Engineer: The starting design is a nanobody against the small subunit of a gammaproteobacterial NAD(P)H nitrite reductase.

Target: MNSKVHLDNMNSAGWQDVCATDDVMPGTGVAARIQGIQVALFHTEDGFFAIANHDPFSDANVLSRGILGDISGKLVVASPVYKQHFCLHTGICLEDMTVALPTWPVTVRDGRVLVSHQARLV

Nanobody: QVQLQESGGGLVQAGGSLRLSCAASEHISSFFVLGWFRQAPGKEREFVAAILVAYGITYYADSVKGRFTISRDNAKRTQYLQMSSLKPEDTAVYYCAATTKGAHLTRPGTFDYWGQGTQVTVSS

Predicted starting complex, target first:
């Protein structure tokens, strides 16, 4: 089976092949570009999560360098600059609920991390 | 190109009610946040209400809490602002707004798409 042809079919179905699962160590994140938007992709014990890389409090693309954690049962990333926490499921800032970032669906197929072209929809 | 169009504005007596509608050229589930802003003559455009579309979480300016309700109907590609207990201070042009990008949900600069506005006038 030709892996390039298979992954090209996923791209035409609205998914972008970003990396291998092993390219992101558990507990860490990397920056990726999805349809022109810089996205932070995290490898957590619950799987892969993607959230906008732009931190609106520091006005910098830094969330991929943030620290993963759990606060009151919520999986979060803490910004490396001012330490605000964003829920990886919802994108909502824990310290200020009027601040929220989009998240992207992520799936794994054939050892590849695929991120949706579109941020999470209802 | 995304287009938003408000309707339902008009003249209403103080204490009355009015429902504003905002029709979108795309499914409203395509947006991260939908919002309403207003601008009175000589004032800056101010936040009124927003909804985080995926989760149904709503936000309101303190001046309208308990009186205004934001909602949407995905099938009709429409968001609504139900206004009750209207006051003369609510007189303004009301704008619907949307974004796919998010961040500061109560700031106009967050929103990429805007309607042309609809006038609401509340007489005393």
């Amino acid at each position: 089976m030709n892996s390039k042809v298979h992954l090209d079919n996923m791209n035409s179905a609205g998914w972008q092949d970003v990396c291998a699962t092993d390219d992101v160590m558990p507990g860490t994140g990397v920056a990726a570009r999805i349809q022109g938007i810089q996205v932070a992709l995290f490898h957590t014990e619950d799987g892969f999560f993607a959230i906008a890389n732009h931190d609106p409090f520091s006005d910098a693309n830094v969330l991929s360098r943030g620290i993963l954690g759990d606060i009151s049962g919520k999986l979060v990333v803490a910004s490396p600059v001012y330490k605000q926490h964003f829920c990886l499921h919802t994108g909502i800032c824990l310290e200020d609920m009027t601040v929220a970032l989009p998240t992207w669906p992520v799936t794994v197929r054939d050892g590849r991390v695929l991120v949706s072209h579109q941020a999470r929809l209802v | 190109q995304v287009q938003l169009q408000e309707s339902g504005g008009g003249l209403v007596q103080a204490g009355g009610s009015l429902r504003l509608s905002c029709a979108a050229s795309e499914h409203i589930s395509s947006f991260f946040v939908l919002g309403w802003f207003r601008q009175a003559p000589g004032k800056e455009r101010e936040f009124v209400a927003a909804i985080l579309v995926a989760y149904g979480i709503t936000y309101y300016a303190d001046s309208v809490k308990g009186r205004f309700t934001i909602s949407r109907d995905n099938a009709k590609r429409t968001q609504y602002l139900q206004m009750s207990s209207l006051k003369p201070e609510d007189t303004a042009v009301y704008y619907c707004a949307a974004t796919t990008k998010g961040a500061h949900l109560t700031r106009p600069g967050t929103f990429d798409y805007w309607g042309q506005g609809t006038q609401v006038t509340v007489s005393s």

How does it sit?

Analyst: Structures and binding outcomes here are all computed, not measured. Numbering is sequential along each chain, not by antibody convention. The nanobody meets target loops. Its CDR3 makes backbone hydrogen bonds to target Thr98 and Ala100, CDR1 covers target Ala100 to Pro102, and CDR2 reaches target His89, Thr90, Ile92, Met97, Thr98 and Val122.

Engineer: The first round changes nanobody alanine 54 to valine and histidine 104 to phenylalanine. Ala54 grazes target Val122; His104 lies against target Pro56 and Val99, hydrogen-bonding to Pro56's backbone. Could this weaken binding?

Analyst: Yes, the prediction is weaker. No reliable pose emerges, and neither mutation can be singled out. The start remains the reference, our best so far.

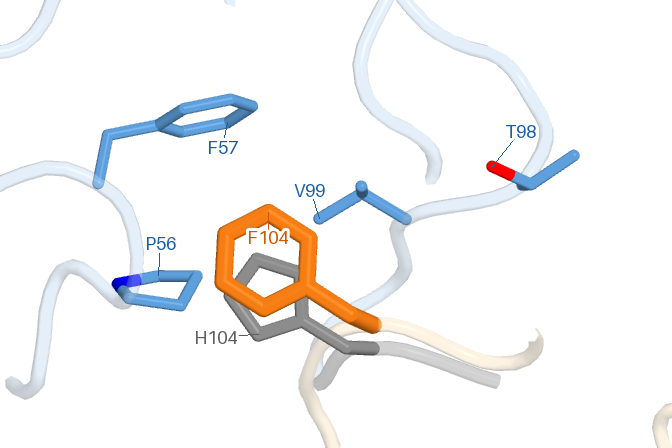
Histidine 104 to phenylalanine near target Pro56 and Val99, with the old side chain gray, the new orange and target residues blue. Only one of the repeated predictions is pictured each time, with dashes for its possible hydrogen bonds; the text follows the consensus of the predictions, so the two can differ.

Engineer: Next, phenylalanine 32 to tyrosine and glycine 102 to phenylalanine. Phe32 covers target Ala100, Leu101 and Pro102; Gly102 brushes target Ala100. Stronger or weaker?

Analyst: Much weaker, as modelled, with uncertain placement. Both add bulk beside the same target segment, so crowding is plausible.

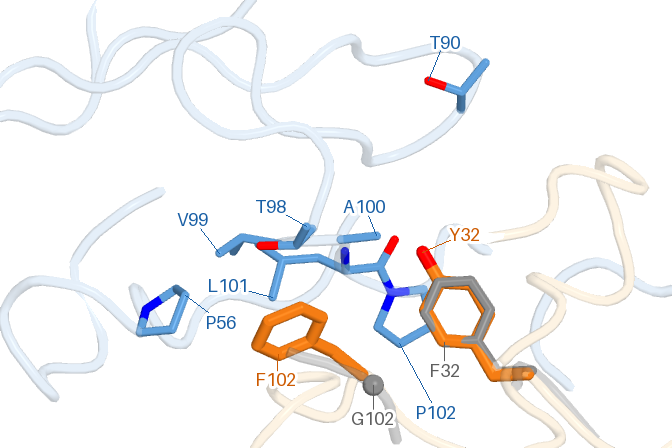
Phenylalanine 32 to tyrosine and glycine 102 to phenylalanine, overlaid on the earlier pose near target Ala100 to Pro102.

Engineer: Ala103 shares a backbone hydrogen bond with target Ala100. What does alanine 103 to threonine do?

Analyst: It severely impairs predicted binding, leaving no dependable pose. A branched side chain may not fit where the backbones meet.

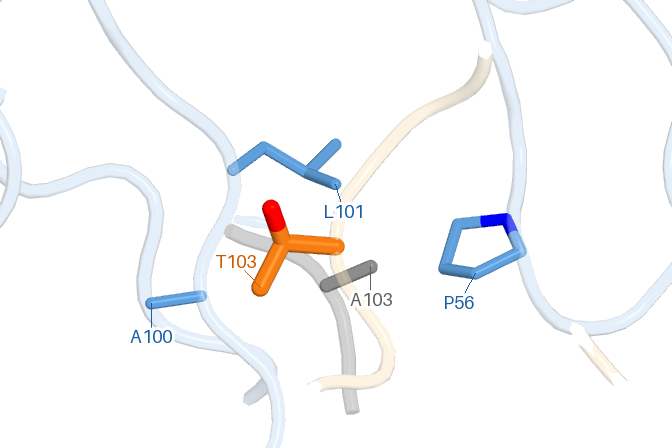
Alanine 103 to threonine near target Pro56, Ala100 and Leu101.

Engineer: Now histidine 104 to phenylalanine, again beside target Pro56 and Val99, with phenylalanine 111 to tyrosine, which starts without lasting target contact. Is that likely harmful?

Analyst: No, it is predicted to help, and becomes the reference. Phe104 loses the hydrogen bond but adds target Phe57 to its neighbours, and nanobody Ala54 reaches target Leu121. A nonpolar ring plausibly suits this hydrophobic patch, though Tyr111, still without steady contact, may contribute.

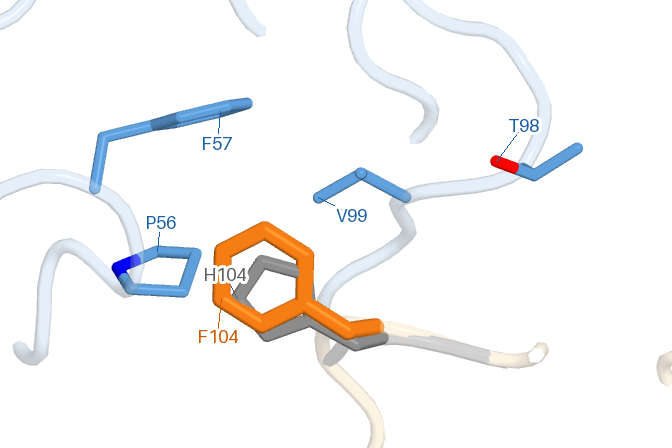
Histidine 104 to phenylalanine beside target Pro56, Phe57 and Val99.

Engineer: Thr106 rests against target Thr98. How does threonine 106 to asparagine look?

Analyst: Poor; computed binding deteriorates. Asn106 only skims Thr98, perhaps because it lacks threonine's methyl group.

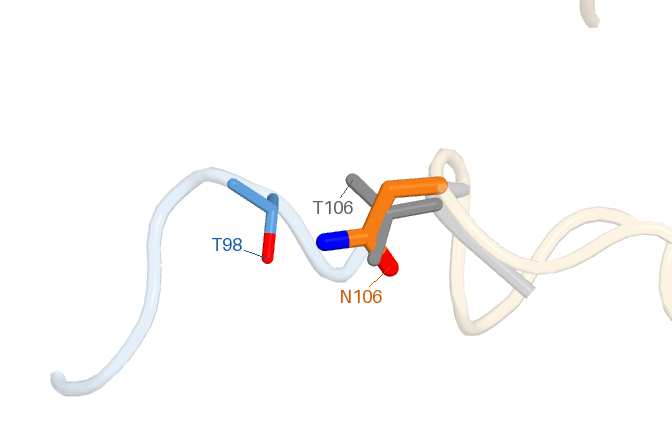
Threonine 106 to asparagine beside target Thr98.

Engineer: Tyr55 leans on target Thr90 and hydrogen-bonds to target His89's backbone. Could tyrosine 55 to histidine weaken the interaction?

Analyst: Unlikely; it is expected to strengthen it, and is carried forward. His55 keeps the Thr90 contact but loses the hydrogen bond, and nanobody Ala54 leaves target Leu121. The contacts don't explain the gain.

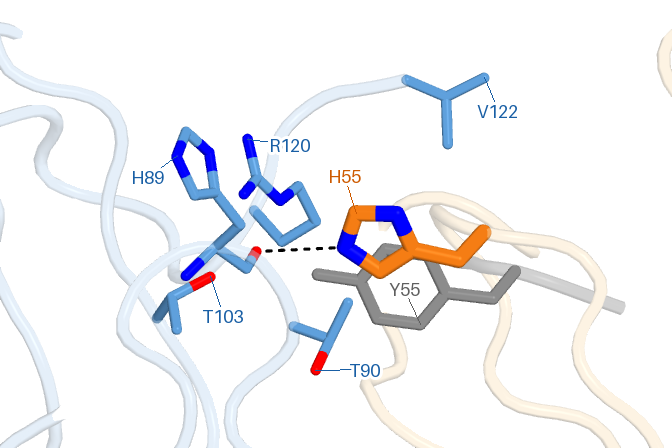
Tyrosine 55 to histidine near target His89 and Thr90.

Engineer: Ala103 now touches target Pro56 besides bonding to target Ala100. With alanine 103 to tryptophan, stronger or weaker?

Analyst: Far weaker in the prediction, and the pose is unresolved. Together with threonine, this suggests little room there.

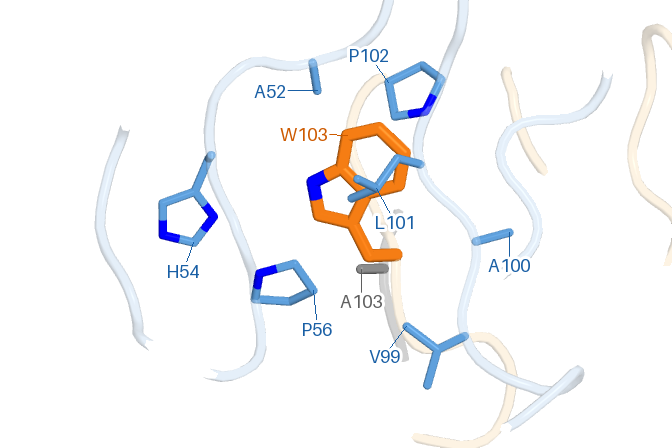
Alanine 103 to tryptophan, overlaid on the earlier pose near target Pro56 and Ala100.

Engineer: Ile57 makes glancing contact with target Ile92. Explain what isoleucine 57 to asparagine does.

Analyst: It impairs modelled binding. Asn57 touches Ile92 just as lightly, so contacts say little; a polar amide may suit that hydrophobic neighbour less.

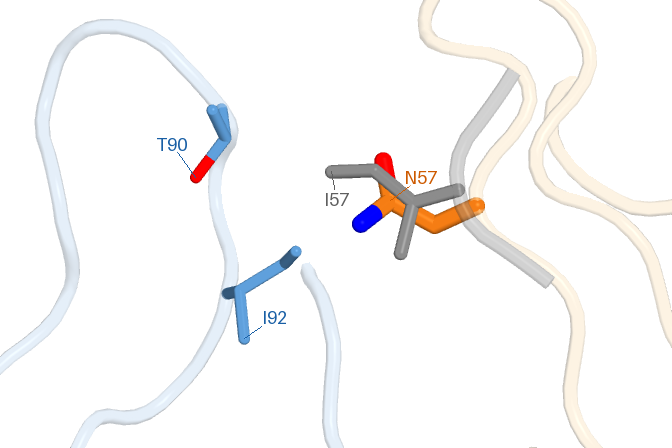
Isoleucine 57 to asparagine near target Thr90 and Ile92.

Engineer: Back to the residue against target Thr98: is threonine 106 to glutamate likely harmful?

Analyst: Yes, predicted binding falls sharply, without a trustworthy pose. Like asparagine, glutamate is longer and more polar than threonine, and its charge may add to the cost.

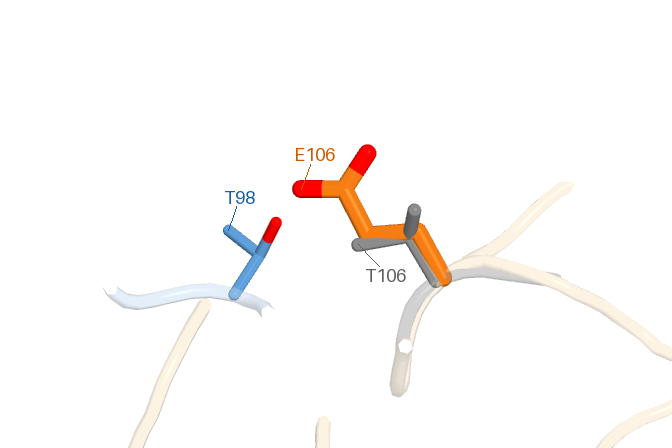
Threonine 106 to glutamate, overlaid on the earlier pose beside target Thr98.

Engineer: Ile28 has no stable target contact, and Ala54 now meets target Arg120. How do isoleucine 28 to threonine and alanine 54 to valine look?

Analyst: Very promising: predicted binding improves greatly, making this the reference. Val54 spans target Arg120, Leu121 and Val122. Nanobody Ser30 joins the last two, and nanobody Phe31 forms a backbone hydrogen bond with Val122. Valine may help secure the target's tail, but Thr28, though making no steady contact, could reshape CDR1. Val54 and Phe104 fared worse in round one, so context apparently matters.

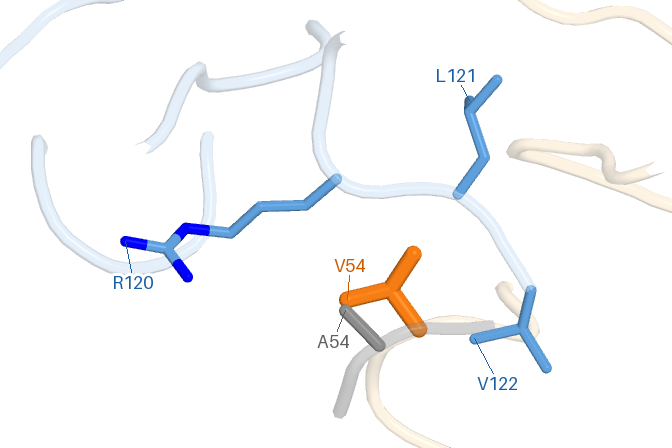
Alanine 54 to valine beside target Arg120, Leu121 and Val122.

Engineer: Gly102 brushes target Ala100; Phe104 contacts target Pro56, Phe57 and Val99. Could glycine 102 to phenylalanine with phenylalanine 104 to tryptophan weaken binding?

Analyst: Yes, heavily, by the prediction. Trp104 keeps those partners, Phe102 reaches target His54, Pro56 and Leu101, and nanobody Ser29 hydrogen-bonds to target Gln118. But nanobody Ser30 and Phe31 release the tail, so the added bulk may shift the binder.

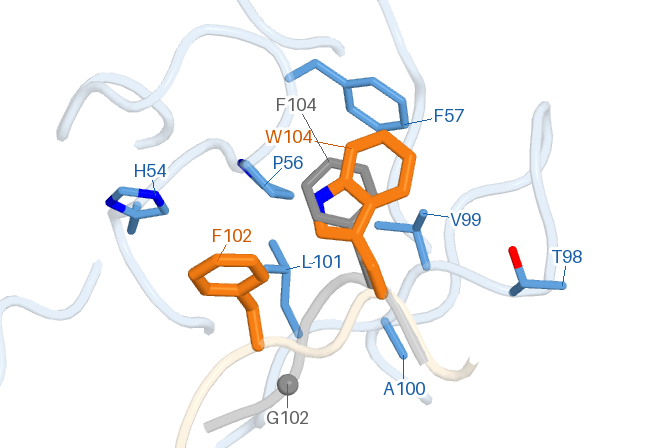
Glycine 102 to phenylalanine and phenylalanine 104 to tryptophan near target His54, Pro56, Phe57 and Leu101.

Engineer: Take phenylalanine 32 to leucine and alanine 103 to asparagine. Phe32 covers target Ala100 to Pro102; Ala103 meets target Pro56 and Ala100. Stronger or weaker?

Analyst: Much weaker, as computed, with no settled pose. Asparagine fits the pattern of crowding at 103, although losing the ring at 32 could also matter.

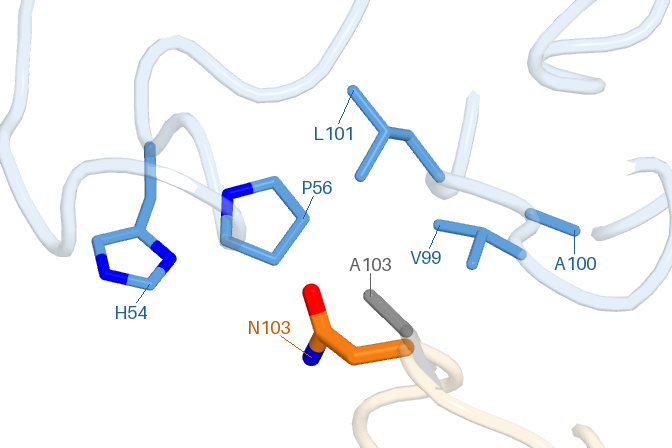
Alanine 103 to asparagine near target Pro56 and Ala100.

Engineer: Ser30 touches target Leu121 and Val122. Tyr59 lies against target Met97 and Thr98, bonding to Met97's backbone. What do serine 30 to asparagine and tyrosine 59 to arginine do?

Analyst: They badly impair predicted binding. Asn30 leaves the tail, just brushing target Gln118; Arg59 holds Met97 but loses Thr98. Nanobody Ile57 settles against target Ile92, yet Phe31 and His55 lose hydrogen bonds to target Val122 and Thr90, and Leu52 leaves target Ala100. Either mutation might loosen the fit.

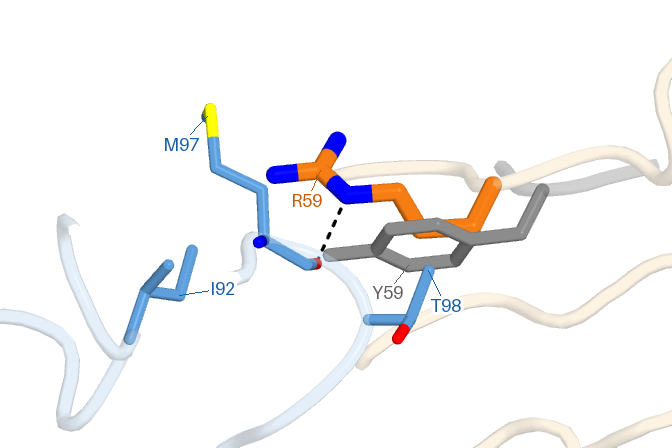
Tyrosine 59 to arginine near target Ile92, Met97 and Thr98.

Engineer: Thr100 contacts target Leu121, and Phe104 the target's Pro56, Phe57 and Val99 patch. Are threonine 100 to leucine and phenylalanine 104 to serine likely harmful?

Analyst: Yes, the predicted loss is large. Leu100 only grazes target Pro102 and Leu121, and Ser104 target Thr98 and Val99. Serine seems too small to cover the patch, though leucine may share responsibility.

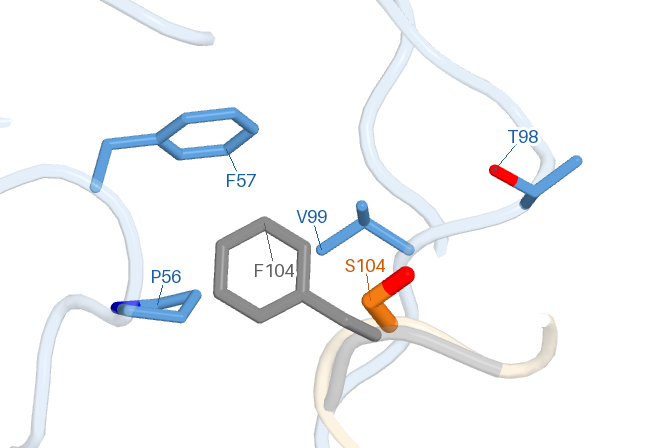
Phenylalanine 104 to serine near target Pro56, Phe57 and Val99.

Engineer: With Ser30 against the target's tail and Phe104 on that patch, how do serine 30 to valine and phenylalanine 104 to methionine look?

Analyst: Poor; modelled binding declines. Both keep their partners, but nanobody Ala103 loses target Pro56. Flexible methionine may brace CDR3 less well than a ring, though valine's effect isn't separable.

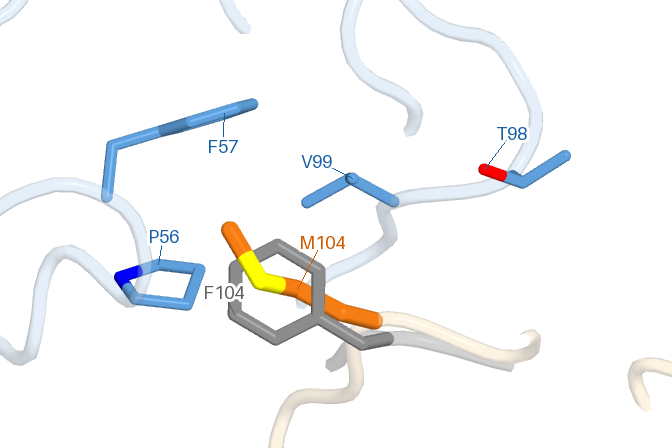
Phenylalanine 104 to methionine beside target Pro56, Phe57 and Val99.

Engineer: Phe31 bonds to target Val122's backbone, and Val54 spans target Arg120 to Val122. Could phenylalanine 31 to isoleucine with valine 54 to serine weaken binding?

Analyst: Yes, a steep drop is predicted. Ile31 has no lasting contact and Ser54 retains only target Leu121. Nanobody Ser30 leaves the tail, and Leu52 leaves target Ala100. Less hydrophobic cover or a reshaped CDR1 could be responsible.

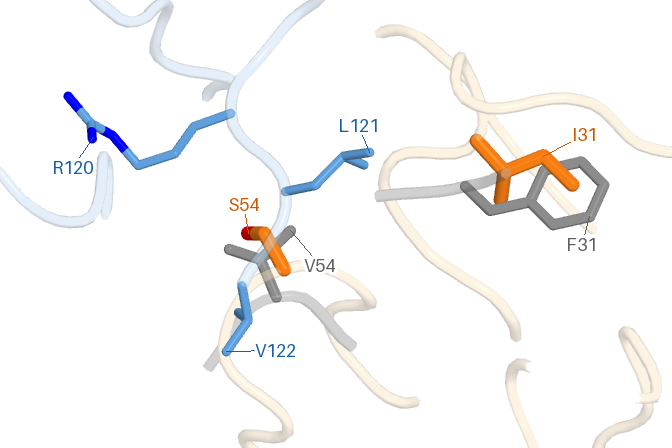
Phenylalanine 31 to isoleucine and valine 54 to serine near target Arg120, Leu121 and Val122.

Engineer: Which design is best overall?

Analyst: Round ten's, carrying Thr28, Val54, His55, Phe104 and Tyr111. Its predicted binding is far better than the start's, with a confidently modelled interface.

Final sequence: QVQLQESGGGLVQAGGSLRLSCAASEHTSSFFVLGWFRQAPGKEREFVAAILVVHGITYYADSVKGRFTISRDNAKRTQYLQMSSLKPEDTAVYYCAATTKGAFLTRPGTYDYWGQGTQVTVSS

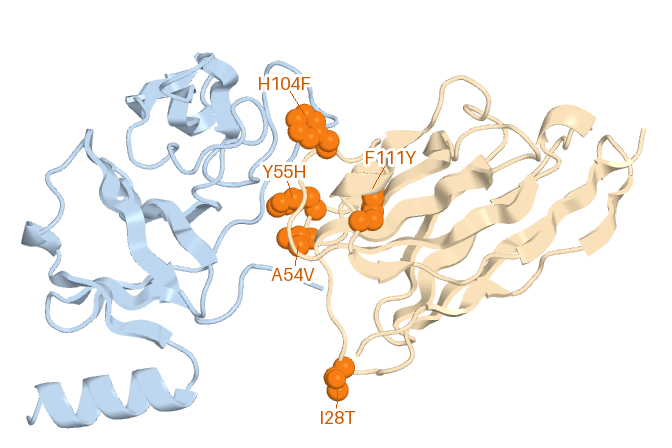
The final complex, target pale blue and nanobody pale orange, with side chains that differ from the start as orange spheres.

Engineer: What does this target want from a binder?

Analyst: The predictions favor backbone pairing surrounded by fitted, mostly nonpolar contacts. Nanobody Ala103 and Leu105 bond to target Ala100 and Thr98, with small Ala103 and compact Thr106 preferred. Nanobody Phe104 covers target Pro56, Phe57 and Val99, while the rings of Phe32 and Tyr59 cover target Ala100 to Pro102 and Met97 to Thr98. Histidine at 55 suits target Thr90. The target's tail is held by hydrophobic Val54, small Ser30 and Phe31's backbone, with Val53, Thr100 and framework Arg72 and Asn74 alongside.

Avoid enlarging nanobody position 103, longer polar residues at 106, and asparagine at 57. On the less certain evidence of paired mutations, also keep Gly102 and Phe32, and avoid changes that release the target's tail.